The starting design was a 64-residue minibinder against a zinc uptake regulator of the Fur family, from Burkholderiales.

Target sequence: MRLSAKQQRVLEALRRAEAPLGAYALLDRLRNEDFKTPIQIYRILAQLIKHGLVHRLESINAYIPRSANASQAFTLFAICDNCGHVDELSDSNLGKRVSQCAQGRKFVLASTAVEIRGLCSACVSVANTQGNRAAGAH

Starting binder: QEPSASYRFYIRSRFRNGDSVELEAEEPMPGFRVDPRSLDRLLALLERAIREFERLIRAFLRRQ

Backbone model:
Amino acid sequence: MRLSAKQQRVLEALRRAEAPLGAYALLDRLRNEDFKTPIQIYRILAQLIKHGLVHRLESINAYIPRSANASQAFTLFAICDNCGHVDELSDSNLGKRVSQCAQGRKFVLASTAVEIRGLCSACVSVANTQGNRAAGAH
Amino acid sequence: QEPSASYRFYIRSRFRNGDSVELEAEEPMPGFRVDPRSLDRLLALLERAIREFERLIRAFLRRQ
Repeated sequence: MRLSAKQQRVLEALRRAEAPLGAYALLDRLRNEDFKTPIQIYRILAQLIKHGLVHRLESINAYIPRSANASQAFTLFAICDNCGHVDELSDSNLGKRVSQCAQGRKFVLASTAVEIRGLCSACVSVANTQGNRAAGAH
Repeated sequence: QEPSASYRFYIRSRFRNGDSVELEAEEPMPGFRVDPRSLDRLLALLERAIREFERLIRAFLRRQ
């Protein structure tokens, strides 16, 4: 599959960011590359999502890149509320449970996404250190 | 800046016709850790959200 120059620039910006970016953050990063309005960014993102190269994280209204080999049927995302780190997790049993729940109906299940928000191990360690310091500083 | 005291779950299933079912839920917990023991606890908390989501899917399919 061949991407347009604008599609490639957006995808590269997401890959370089190492954290999810919203549309306005993308616009700010790409402004001097002939992106002027949020509408242009949203159009490109919609195209990249249709190609399976970008995923929109609904709970934080931000976008992450996907590998071409990423599963589209059932995906879990663990999102750190402090640093924005996202782990993509998989669990075949949960995927099977959800797909089996919809099996045999008129409708065909295309995909399921689960987004889980909390603190990653690093940010939990920092929070515990600050809490321990407050509690232990007698 | 205090750490989050809860997990927030967002679950969405999309069907090929463009319809979707979604759930947003919150479970209290004093932190999130990405390691094998934290994953087990996270899956246990997610179990309640998944069961509720399965009920929503079934209700949606019955209305169609």

The binder's first strand lay alongside a target strand, with backbone hydrogen bonds linking binder residues 8 to 16 with target residues V108 to R117. Its helix rested on the target helix bearing L94, R97, C101 and A102, and a loop carrying binder F32 and R33 sat near target L119 and V124.

Each round altered the best design so far, called the parent sequence. All structures and changes in binding described here were computed, not measured.

Round 1 tried R12W, which ranked worse. Arginine at this strand position had formed a salt bridge with target E58 and a backbone hydrogen bond with A113. The variant could not be placed reliably on the target, but the missing charge is a plausible cause, since tryptophan cannot form a salt bridge.

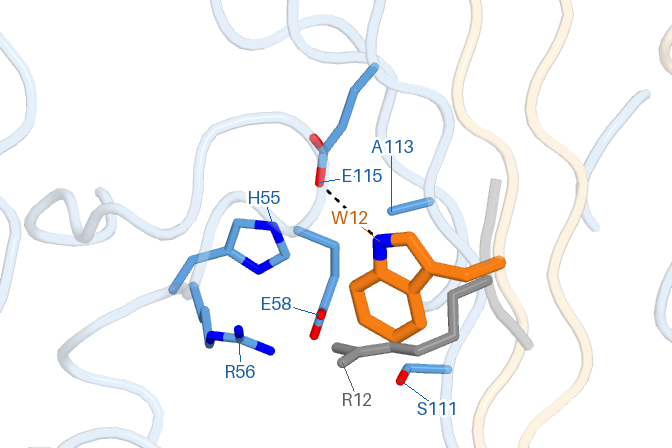
R12W near target R56, E58 and A113, with the old side chain gray, the new one orange and target residues blue. Dashes in these pictures mark polar contacts in a single prediction; a bond that most other predictions lack is treated as absent in the text.

In round 2, F9Q gave a far poorer predicted binder. The phenylalanine, on the same strand, had rested against target I116. No dependable binding arrangement emerged with glutamine, whose polar amide is probably a poor cover for that hydrophobic side chain.

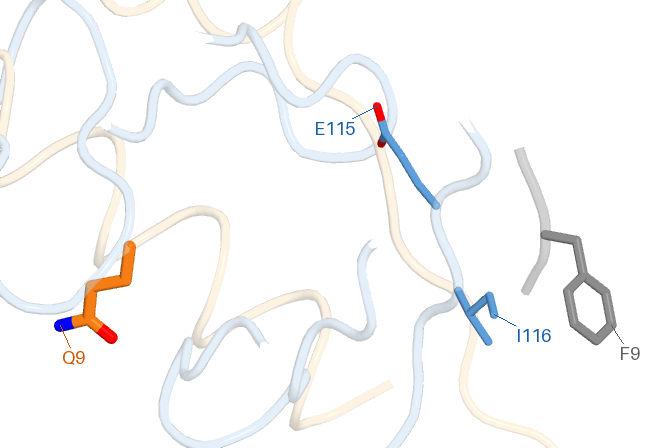
F9Q beside target E115 and I116, with the variant overlaid on the earlier design's pose.

S13I, in round 3, ranked far worse. Serine had hydrogen-bonded to target T112 from within the paired strand. Isoleucine removes the hydroxyl and adds branched bulk, either of which might hurt, though the variant's placement was too uncertain to tell.

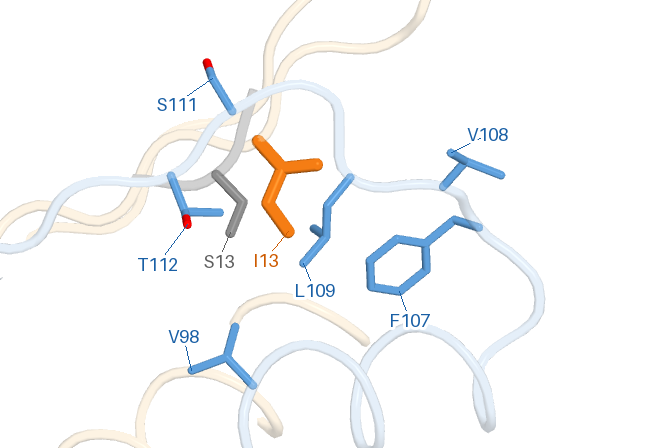
S13I among target V98, L109, S111 and T112.

Round 4 combined R16W and N17Y, and the pair was predicted to bind far worse. Just beyond the strand, binder R16 had touched target V108 and A110 and bonded to the V108 backbone, while binder N17 lay against target F107. Two large aromatic groups may not fit this loop, but no reliable complex was found and neither substitution can be singled out.

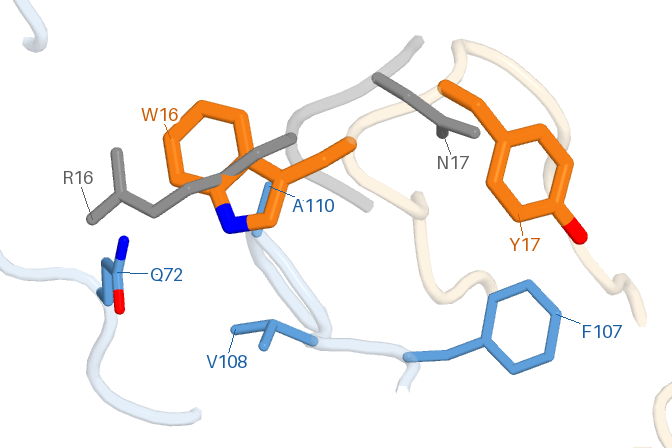
R16W and N17Y near target F107, V108 and A110.

Round 5 brought F15I and a large predicted loss. At the end of the strand, the ring had nestled against target F107, V108 and L109. With isoleucine, the binder's position became uncertain. Both side chains are hydrophobic, so the site probably depends on phenylalanine's reach and flat face.

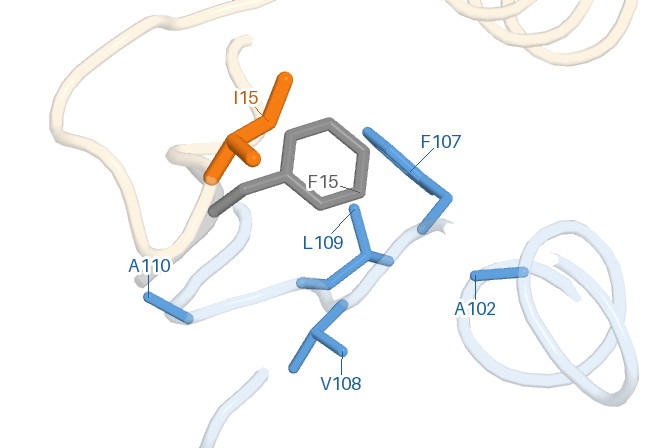
F15I beside target A102, F107, V108 and L109.

With I57K in round 6, the design was expected to be a much weaker binder. This helix residue had covered target C101 and A102. Burying a charged lysine against such small, largely nonpolar residues is likely to be costly, although there was no trustworthy structure to check.

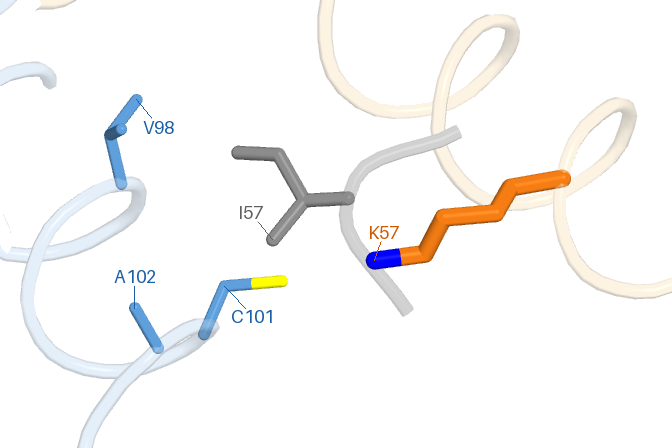
I57K overlaid on the earlier design's pose, near target V98, C101 and A102.

Round 7 paired Y7E with R33H and ranked worse. Binder position 7 only grazed the target near R117 and G118, before and after. In the loop, histidine merely brushed target L119 and V124, where arginine had pressed against V124, and binder I50 also lost touch with target L94. Looser packing may explain the result, but the two substitutions cannot be separated.

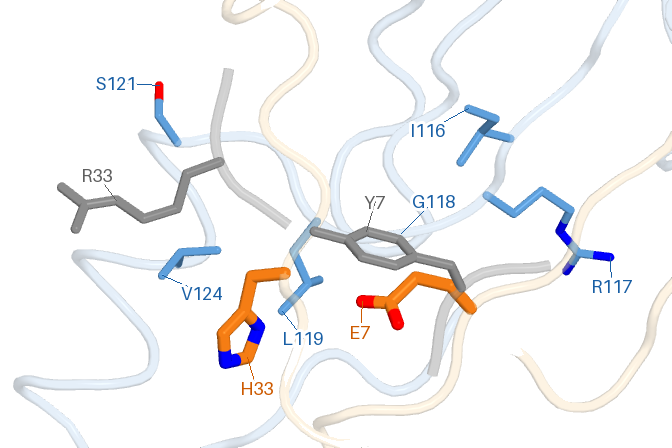
Y7E and R33H with target R117, G118, L119 and V124.

S13P and R14I came together in round 8, giving a far poorer predicted binder. Serine had bonded to target T112, and the backbone of binder R14 to target A110 and S111. The variant found no convincing place on the target. Proline lacks both serine's hydroxyl and a backbone NH, so it may have disrupted the strand, though R14I could also have contributed.

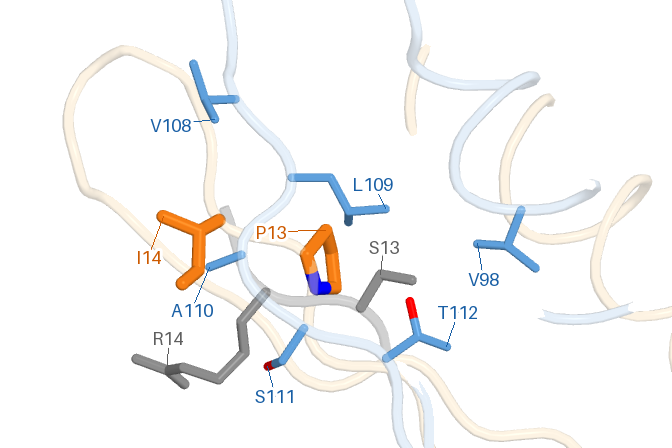
S13P and R14I overlaid on the earlier design's pose, beside target A110, S111 and T112.

Round 9 tried F32Y, which was predicted to bind better and became the parent sequence. The loop phenylalanine had sat against target A78, G118 and L119, whereas tyrosine only skimmed L119 and V124. Its added hydroxyl may favor a more exposed position, but these lighter contacts do not explain the gain.

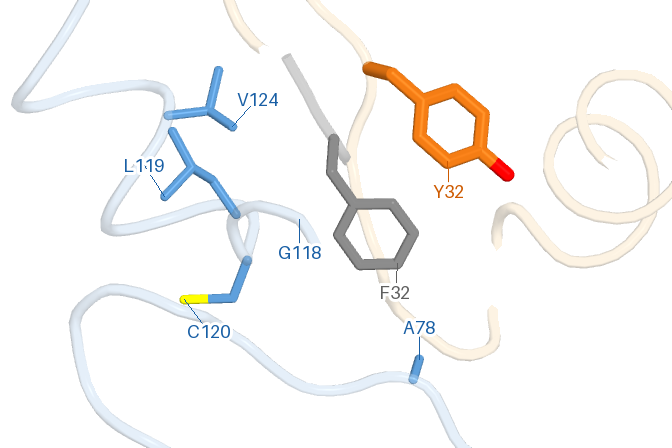
F32Y near target A78, G118, L119 and V124.

In round 10, Y10R ranked worse. Like tyrosine, arginine lay against target E58, S59 and E115 and kept the strand's backbone bond to E115. A positive charge looks attractive beside two glutamates, yet no salt bridge appeared. The unchanged contacts leave the cause open, though a rigid ring may fit better than a flexible chain.

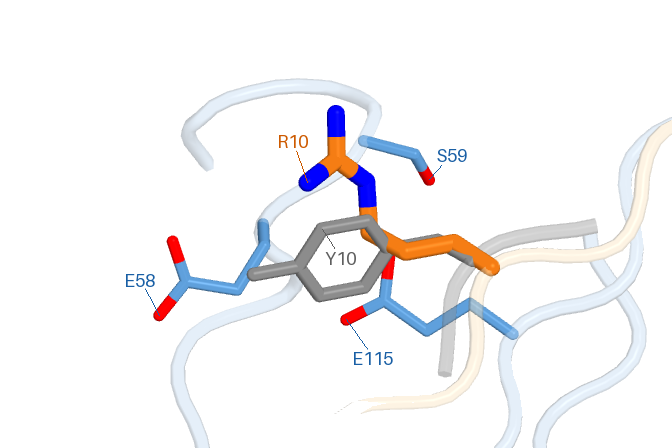
Y10R beside target E58, S59 and E115.

Round 11 combined Y32P and I50M for a predicted gain, and both entered the parent sequence. Where tyrosine had made only glancing contact, proline settled against target G118 and formed a backbone hydrogen bond with L119. Its restricted backbone may help shape the loop for that bond. On the helix, methionine kept isoleucine's contact with target L94 but not with R97. Binder R8 also lost a salt bridge to target D81, and binder L46 its contact with target I116. Neither substitution can take the credit alone.

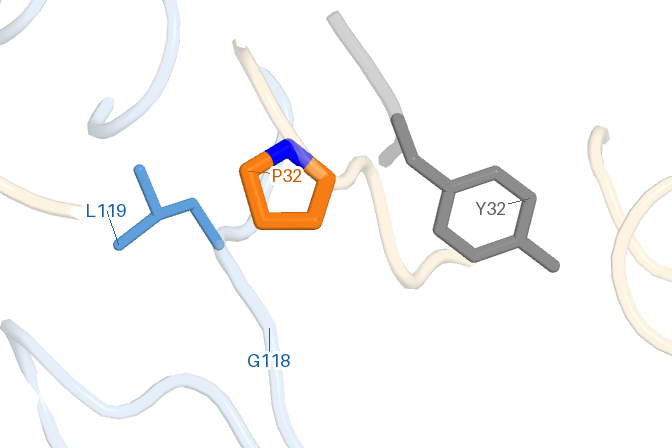
Y32P with target G118 and L119.

R33I and L61D, in round 12, were predicted to bind far worse. Binder position 33 traded a hydrogen bond to target S121 and contact with V124 for contacts with A78 and G118 and a backbone bond to L119. On the helix, leucine had covered target A102 and F107, while aspartate instead met R105 and K106, bonding to the latter's backbone. Binder R58 also came against the similarly charged target R105. Uncovering the hydrophobic patch is a plausible cause, though R33I may share the blame.

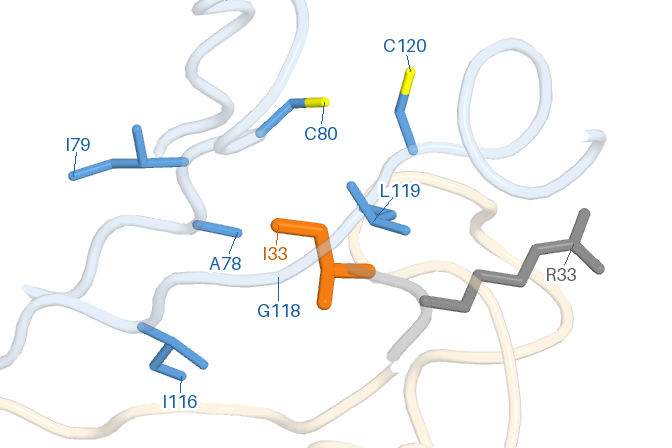
R33I near target A78, G118 and L119.

Round 13 introduced Q1W and I11S, with a large predicted loss. The binder's terminal Q1 had no lasting contact, whereas its strand residue I11 had rested on target V114. That makes swapping isoleucine for small, polar serine the likelier cause, but it was not tested alone and the variant's placement was unreliable.

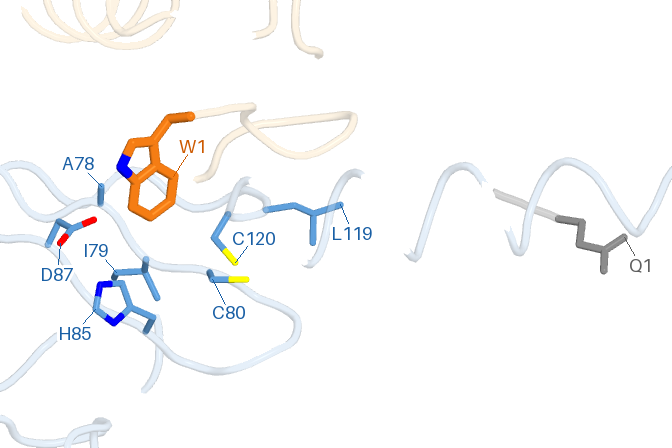
Q1W overlaid on the earlier design's pose, near target A78, H85, D87 and L119.

Y7V, in round 14, ranked better and was carried into the parent sequence. Tyrosine had only brushed target I116 and R117, and valine just grazed R117. Elsewhere, binder P32 gained packing against target L119, and binder V34 against target A78. Among the arginines, binder R8 stopped leaning on target R117 and binder R51 parted from target R97, while binder R14 approached target R56. A compact, strand-favoring valine may have helped indirectly by letting the loop settle.

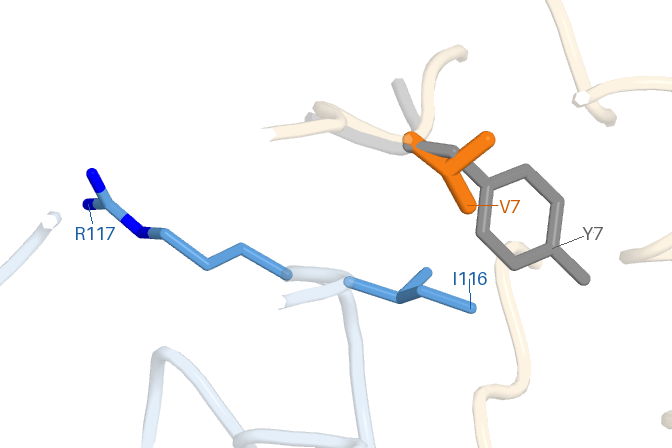
Y7V beside target I116 and R117.

Round 15 paired R14K with L39A and yielded a far poorer predicted binder. Lysine kept arginine's salt bridge to target E58 and backbone bonds to A110 and S111, and was no longer close to R56. Alanine, however, lost the helix's contact with target L89, and the binder loop gave up its P32 contacts with target L119 and its V34 contact with target A78. This points toward the shortened leucine without isolating it.

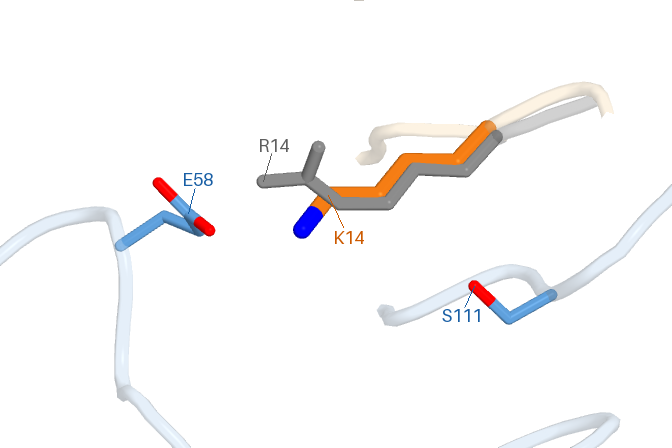
R14K with target E58 and S111.

In round 16, D35N ranked far worse. The loop aspartate had lightly touched target D87, L89 and S121, while asparagine brushed only S121. Binder P32 lost its packing and backbone bond with target L119, and binder R14 moved away from target R56. Aspartate often caps the start of a helix, so it may have been holding the neighboring loop in position.

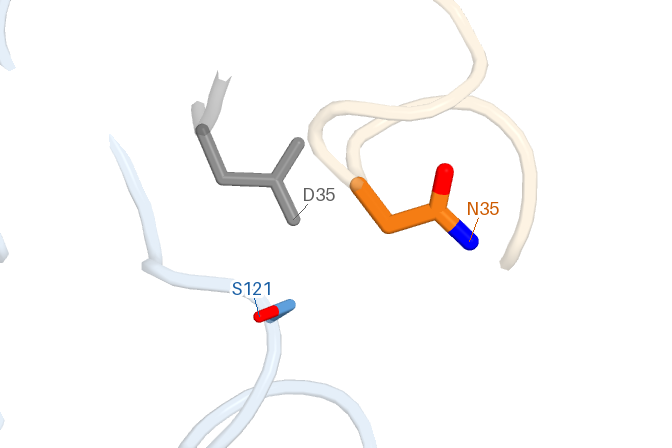
D35N near target S121, with the old binder overlaid on the new pose.

With N17K in round 17, the design was expected to be a much weaker binder. Asparagine had lain against target F107, but lysine found no steady partner. Binder D19 met that ring instead, and binder L43 lost contact with target L94. A long, charged side chain seems a poor match for this loop position.

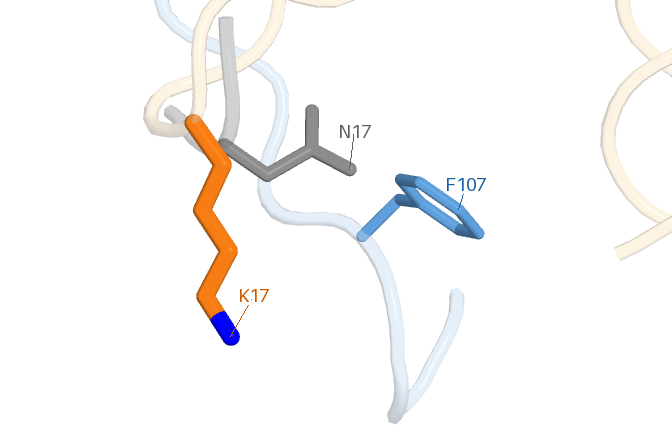
N17K beside target F107.

The best design overall came from round 14. It carried Y7V, I50M and proline in place of F32, reached by way of tyrosine. It ranked far better than the starting design, and its interface was predicted with confidence.

Final binder: QEPSASVRFYIRSRFRNGDSVELEAEEPMPGPRVDPRSLDRLLALLERAMREFERLIRAFLRRQ

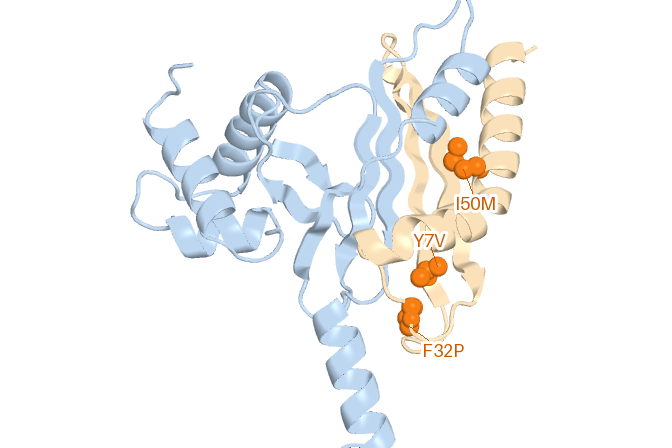
The whole final complex, with the target pale blue, the binder pale orange and side chains that differ from the start as orange spheres.

The predictions favor a binder that pairs a strand with target V108 to R117 and matches the side chains along it. That means hydrophobic F9 and I11 against target I116 and V114, an aromatic ring at binder positions 10 and 15, a positive R12 for target E58, and a small hydrogen-bonding S13 for target T112. Just past the strand, compact, neutral N17 suits target F107.

On the binder helix, they favor a nonpolar face: L39 on target L89, M50 on L94, I57 on C101 and A102, and L61 on A102 and F107, with binder E47 and E54 pairing with target R97. The loop fared best with binder P32 and V34 bonded to the backbone of target L119, apparently supported by binder V7 and D35, which hardly touch the target themselves. The predictions argue against putting polar or charged groups on the hydrophobic contacts, replacing the rings at 9, 10 or 15, adding bulk at 13, or neutralizing 12 or 35.